# A nanobody against a Pseudomonas lipoprotein

The target, a lipoprotein from Pseudomonas: MKKLNVTVSLILLSILSGCASEPKTPKAGESVVYIKAQSGNEMLARSLDSERATSLNQFNISAGKHTMEVGLVKVGYQNSHRRCVATLTYGNFLPDSSYTLVENSSGADVKVALLDNEGKTVAETDKVPCL

The starting nanobody, numbered sequentially along its chain: QVQLQESGGGLVQAGDSLRLSCAASGRTSNIDLMGWFRQAPGKEREFVAASQSGTYYADSVKGRFTISRNNAKNTVYLQMNSLKPEDTAVYYCVARVYYPGYRPGSRRKKLYWGQGTQVTVSS

Backbone model:
Amino acid sequence: MKKLNVTVSLILLSILSGCASEPKTPKAGESVVYIKAQSGNEMLARSLDSERATSLNQFNISAGKHTMEVGLVKVGYQNSHRRCVATLTYGNFLPDSSYTLVENSSGADVKVALLDNEGKTVAETDKVPCL
Amino acid sequence: QVQLQESGGGLVQAGDSLRLSCAASGRTSNIDLMGWFRQAPGKEREFVAASQSGTYYADSVKGRFTISRNNAKNTVYLQMNSLKPEDTAVYYCVARVYYPGYRPGSRRKKLYWGQGTQVTVSS
Repeated sequence: MKKLNVTVSLILLSILSGCASEPKTPKAGESVVYIKAQSGNEMLARSLDSERATSLNQFNISAGKHTMEVGLVKVGYQNSHRRCVATLTYGNFLPDSSYTLVENSSGADVKVALLDNEGKTVAETDKVPCL
Repeated sequence: QVQLQESGGGLVQAGDSLRLSCAASGRTSNIDLMGWFRQAPGKEREFVAASQSGTYYADSVKGRFTISRNNAKNTVYLQMNSLKPEDTAVYYCVARVYYPGYRPGSRRKKLYWGQGTQVTVSS
């Protein structure tokens, strides 16, 4: 019945209507570095190893040494905005792991830290310049 | 708690081979990865090779170094061929152990490091 097939197609289309773009799946042996700002702020990938980042919300990386650049917008007192660029290098990435870049700011000082899969800080920037 | 014992380091000439070994002892049932890092004088520690479901190598050692693992003995080996003076470093064994997390189905992972073994390659 062609009408029944049309109904099934409409149901499938409604199921798929919530799907967005392609997932950013790491290749075999790659690790993921998630990017997480403090509440109200924004932090996004800019470059990986001096190449333009291919994703805004994470880096997919091989084991070994990588240099990551992120941009951060920090919302402060009276809804002021500060824009910062942080660069962090870490040499001990393992395969098939997850890491998280977090904003680790204190007062006016903006820092970015890298956490391993246990939540331990394994690298951190100095105070990041902001405008 | 996991303890790692490296062996096989030494002084060799450029072009020679060495084989490093690292045996894990203690609570070894949940080791999911064993591997090697190295640290040259005045430089940061860098990844060399790892064995898990597959094998992974730093670009600087691909084709010259081979990692292998005996899971029954919880031992990892690094066969280092065609050694160069640039390979001079302290080589550290690493083991990654997983633990169940507090939430059902979650996992935590912890790294254990050996004390290192010196490899010196003279020209």

Every structure and every change in binding described here is a prediction, and none has been measured.

## The end of CDR3 and the CDR2 contacts

The first step is L111R, and computed binding goes down. The binder's Leu111, late in CDR3, lies against the target's Leu94, whereas the arginine variant finds no reliable pose. A long, charged side chain is probably a poor partner for that hydrophobic surface. The starting design remains the parent.

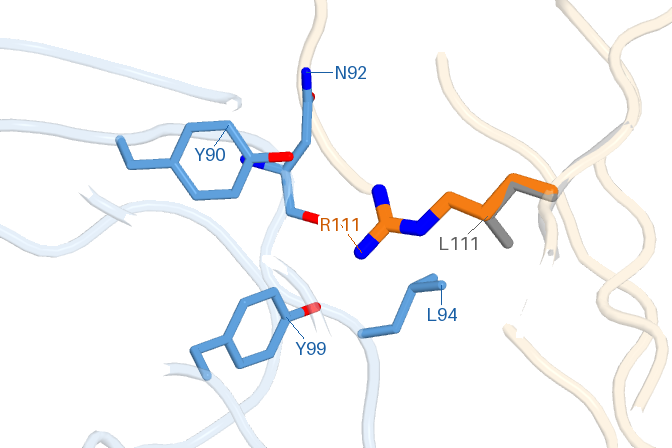
L111R laid onto the parent's pose, with the old side chain gray, the new one orange, and target Tyr90, Asn92, Leu94 and Tyr99 blue. Dashes in these pictures mark polar contacts in a single prediction; the text counts only contacts that most of the models share.

With R108K, computed binding is essentially unchanged. The binder's Arg108 only grazes target Asn117, and lysine makes no lasting contact, so little seems to be at stake. A hydrogen bond appears between the binder's Arg45 backbone and target Asn92, but the swap is not kept.

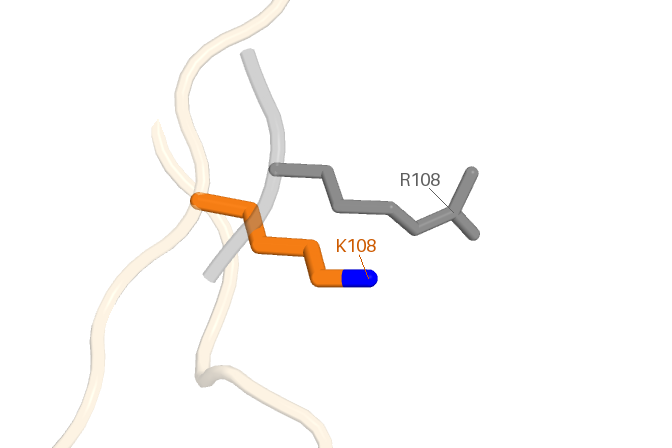
R108K, with no target residue close enough to be drawn.

Y56N, in CDR2, sends computed binding down. The binder's Tyr56 rests against Gly29 and Pro95, on separate target loops, and with asparagine the complex cannot be placed with confidence. The small amide presumably cannot cover what the ring does, and tyrosine stays.

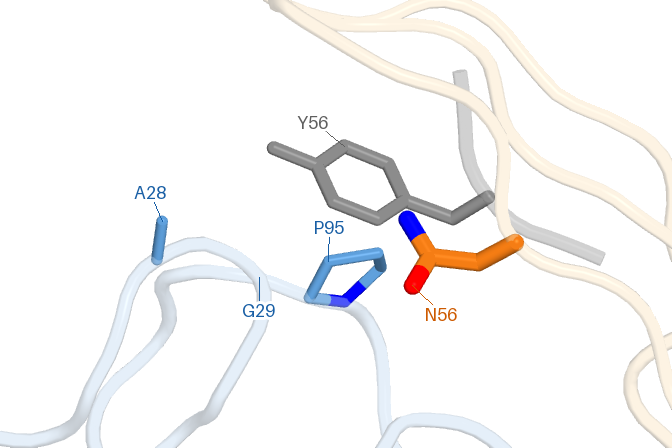
Y56N beside target Ala28, Gly29 and Pro95.

Next comes Q52T, and computed binding goes up. The binder's Gln52 both leans on target Asp96 and hydrogen-bonds to it. Threonine keeps only the bond, while the binder's Tyr56 gains one to the backbone of target Gly29. A shorter, less flexible donor may let CDR2 sit more snugly. This variant becomes the parent.

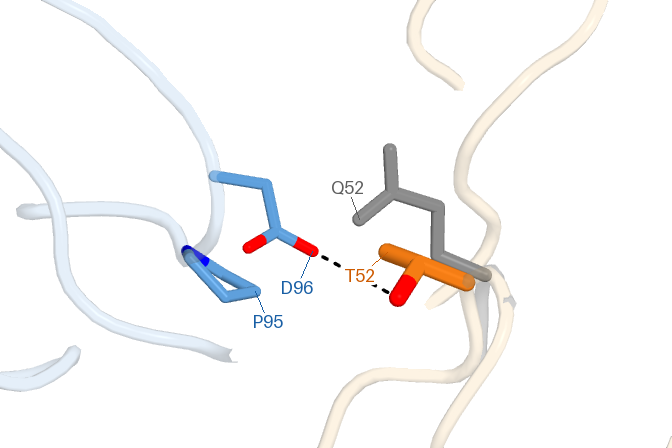
Q52T beside target Pro95 and Asp96.

K110R leaves computed binding about level. The binder's Lys110 just brushes target Glu118, and arginine makes fuller contact with it. Both offer a positive charge near this acidic residue, which may be why the exchange matters little. The parent keeps lysine.

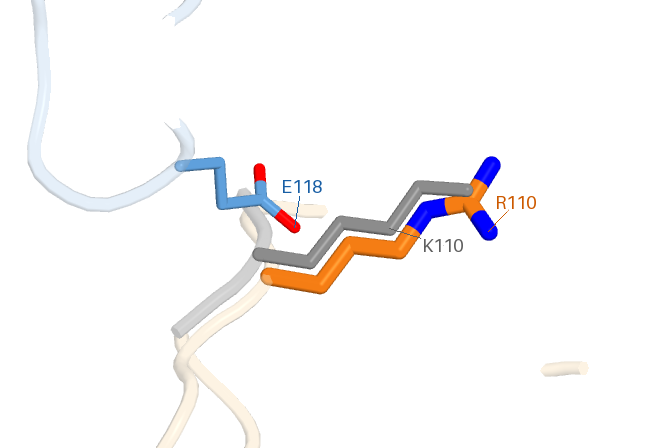
K110R beside target Glu118.

## The loops around the target's Leu94 and Pro95

Under L33F/Y56K/Y99Q/L111Q, computed binding goes down sharply, and no dependable pose remains. In the parent, Leu33 of CDR1 touches target Leu94 and Pro95, Tyr56 spans target Ala28, Gly29 and Pro95 while bonding to the Gly29 backbone, and Leu111 meets target Leu94. The binder's Tyr99 has no steady partner. Much of the nonpolar contact is thus altered at once. The earlier swaps at 56 and 111 make those positions suspects, but no one change can be blamed, and all are discarded.

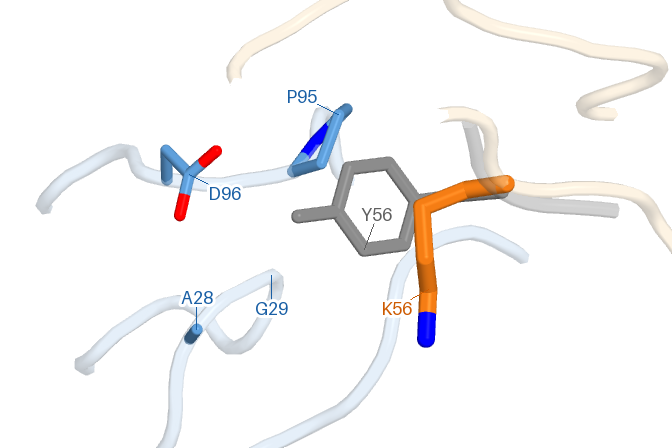
Y56K beside target Ala28, Gly29, Pro95 and Asp96.

The CDR3 combination Y98T/R103D/R108K/L111P takes computed binding up. Binder positions 98 and 103 have no regular contact with the target before or after. Lys108 now lies along target Glu118 and hydrogen-bonds to its backbone, while Pro111 only skims target Leu94 and Glu118.

R108K alone was neutral in an earlier parent, so its new contact may depend on the other changes, perhaps through proline restricting the loop. The credit belongs to the set, and all four swaps enter the new parent.

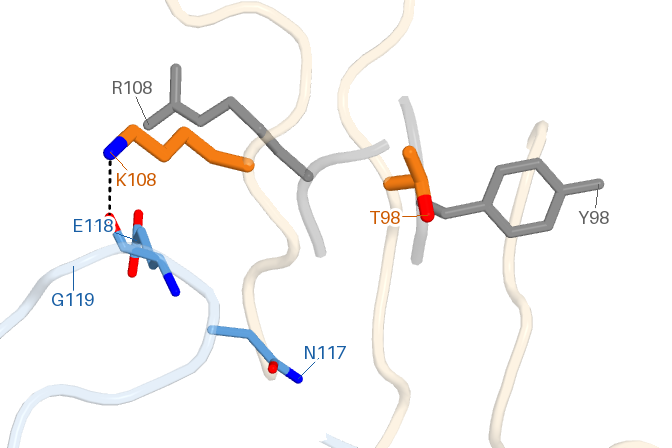
R108K and Y98T, shown with target Asn117, Glu118 and Gly119.

A50Y brings computed binding down steeply. The binder's Ala50 sits directly against target Pro95, and the tyrosine variant has no convincing pose. The likely reason is crowding, since a space that suits a methyl group may have no room for a ring. Alanine is retained.

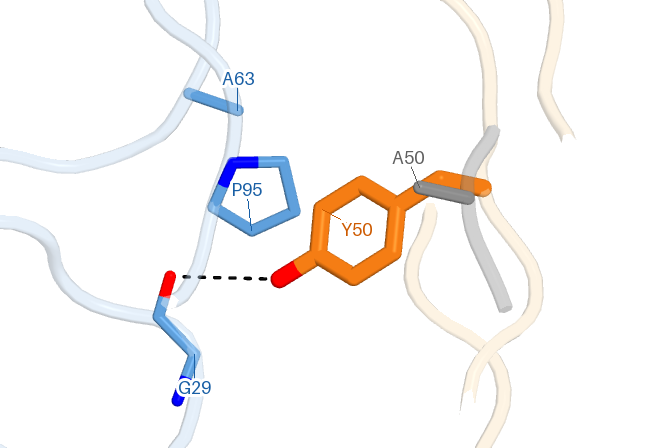
A50Y beside target Gly29, Ala63 and Pro95.

## The start of CDR3

Computed binding goes down a long way with R96K. In this parent, the binder's Arg96 hydrogen-bonds to target Ser97 and to the backbone of target Asp96. Lysine keeps only the Ser97 bond, and the binder's Lys109 also slips off target Asn117. Since the charge is preserved, the difference probably lies in arginine's reach and its broad, flat set of donors. The swap is dropped.

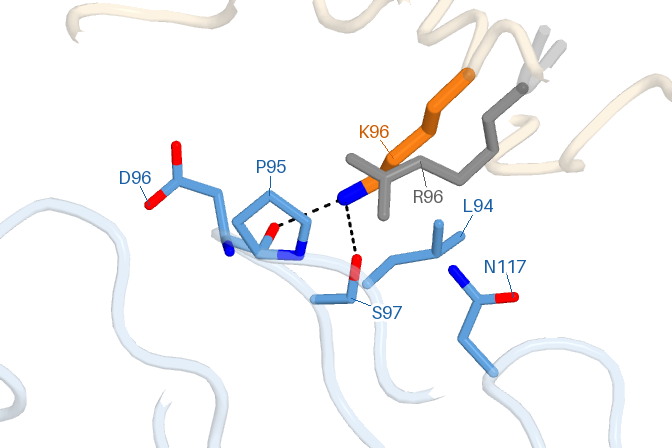
R96K among target Leu94, Pro95, Asp96, Ser97 and Asn117.

With V97T, computed binding goes up substantially. Neither valine nor threonine at binder position 97 has a steady target contact, so the effect appears indirect. The binder's Tyr99 now nestles against target Glu118 and hydrogen-bonds to it, and Lys108 bonds to the backbone of target Asn117. Meanwhile the binder's Leu33 leaves target Leu94, and its Arg96 releases target Ser97.

Replacing a methyl with a hydroxyl may favor a CDR3 shape that fits target Asn117 and Glu118 better, though the contacts do not show how. This is the new parent.

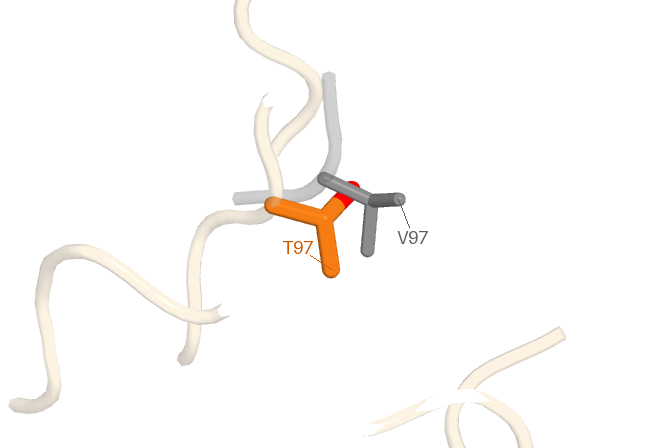
V97T, with no target residue near enough to be drawn.

## CDR3 along the target's Asn117 and Glu118

The swap K109R drives computed binding far down. The binder's Lys109 bridges target loops: it hydrogen-bonds to the Asp96 backbone, lies against Ser97 and Asn117, and bonds to Asn117 through its own backbone. Arginine still reaches the Asp96 backbone and touches Asn117, but gives up the rest.

The binder's Tyr99 also loses its close fit against target Glu118, and Lys108 its bond to the target's Asn117 backbone, although Arg96 regains target Ser97. The bulkier tip seems to displace its neighbors, so lysine stays.

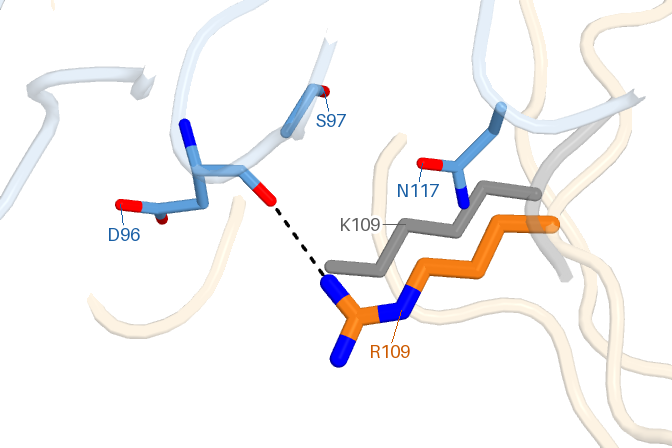
K109R beside target Asp96, Ser97 and Asn117.

For Y56Q/Y99R/K109N/K110H, computed binding goes down heavily. Of the target residues that Tyr56 covered, Gln56 touches only Gly29, and without the hydrogen bond. Asn109 retains just its backbone bond to target Asn117. Around target Glu118, the binder's Arg99 gains a salt bridge, His110 makes a hydrogen bond where Lys110 had a salt bridge, and Lys108 loses its snug contact. The new ion pair apparently cannot offset these losses, whose individual costs are unknown. The parent stands.

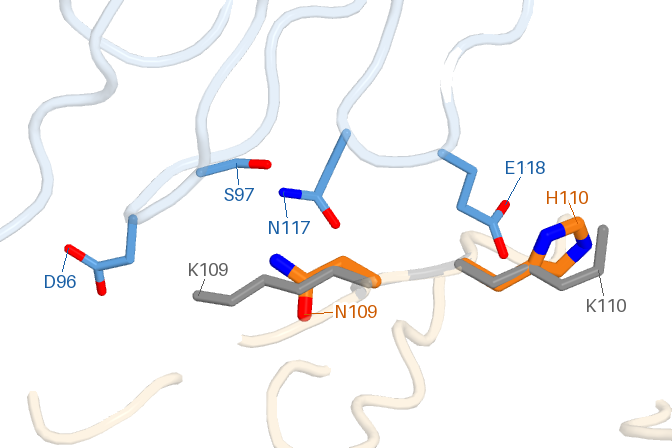
K109N and K110H beside target Asp96, Ser97, Asn117 and Glu118.

R107A makes no appreciable difference to computed binding. Arginine and alanine at binder position 107 both lie at the fringe of target Asn117, suggesting that this side chain contributes little despite its charge. The swap is not carried forward.

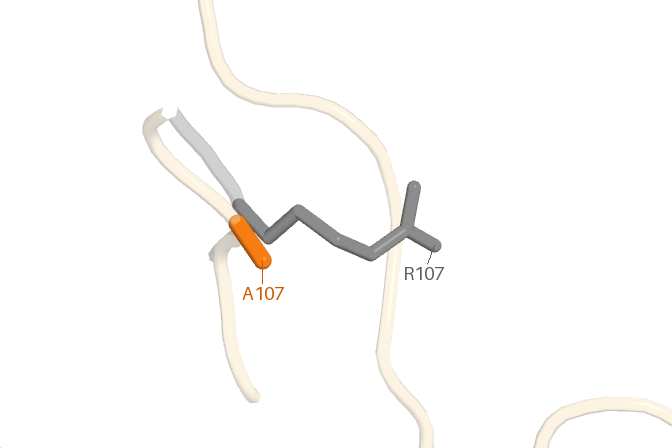
R107A, with no target residue within drawing distance.

On making L33Q/A50V/R96Y/K110W, computed binding goes down markedly, and the pose becomes uncertain. In the parent, Leu33 and Ala50 press against target Pro95, Arg96 bonds to that proline's backbone, and Lys110 pairs with target Glu118. The swaps add polarity and bulk beside the proline and remove two positive charges. Any of these could contribute, and none is kept.

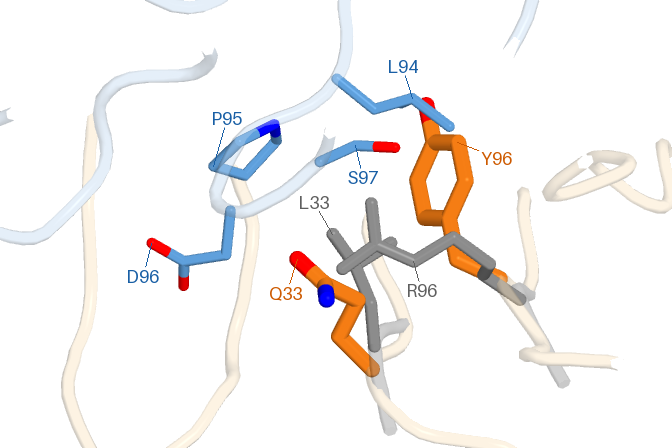
R96Y and L33Q laid onto the parent's pose, with target Leu94, Pro95, Asp96 and Ser97.

With K110Y, computed binding goes down by a wide margin. Tyrosine still lies against target Glu118 but cannot form lysine's salt bridge. The binder's Tyr99 loses its hold on Glu118 too, and Lys108 its bond to the target's Asn117 backbone, while Arg96 returns to target Ser97. Given that arginine was tolerated in an earlier parent, positive charge at 110 probably helps hold this part of CDR3 in place. The parent keeps lysine.

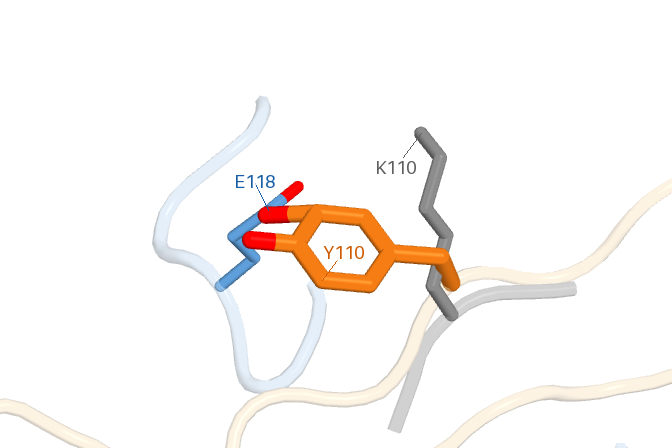
K110Y beside target Glu118.

## What the target's loops want

The best design carries Q52T/V97T/Y98T/R103D/R108K/L111P. Its computed binding is far above that of the start, and its modelled interface is confident.

Its sequence: QVQLQESGGGLVQAGDSLRLSCAASGRTSNIDLMGWFRQAPGKEREFVAASTSGTYYADSVKGRFTISRNNAKNTVYLQMNSLKPEDTAVYYCVARTTYPGYDPGSRKKKPYWGQGTQVTVSS

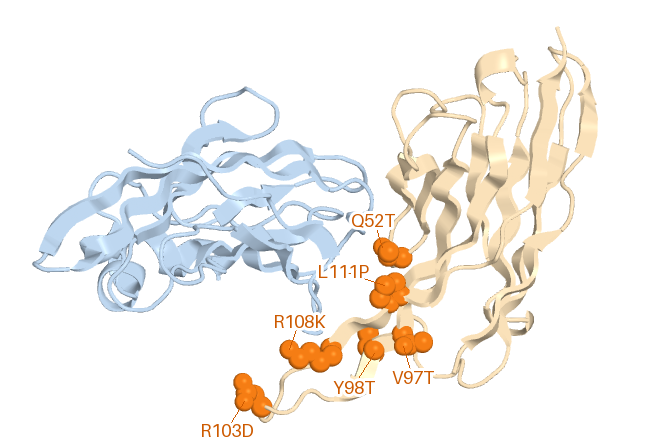
The whole final complex, with the target pale blue, the binder pale orange, and side chains that differ from the start as orange spheres.

The predictions favor a close, nonpolar fit around the target's Leu94 and Pro95. The binder's Leu33, small Ala50 and aromatic Tyr56 surround Pro95, while its Phe37, Val94 and Pro111 meet Leu94. Framework Phe47 covers target Ala63 and Gly64, though it was never varied, nor were Phe37 and Val94.

On the polar side, they favor a short donor, Thr52, for target Asp96, and arginine at binder position 96 for the backbone of the same loop. Binder position 109 is best as lysine, reaching between that loop and target Asn117. Target Glu118 suits a positive charge at 110, accompanied by the binder's Tyr99 and Lys108. Threonine at binder position 97 appears to support this arrangement without a contact of its own.

The changes to avoid in the binder are a bulky ring at 50, loss of the ring at 56, arginine at 111 and loss of charge at 110. Lysine and arginine should not be treated as equivalent at 96 or 109, where exchanging them costs a great deal of predicted binding.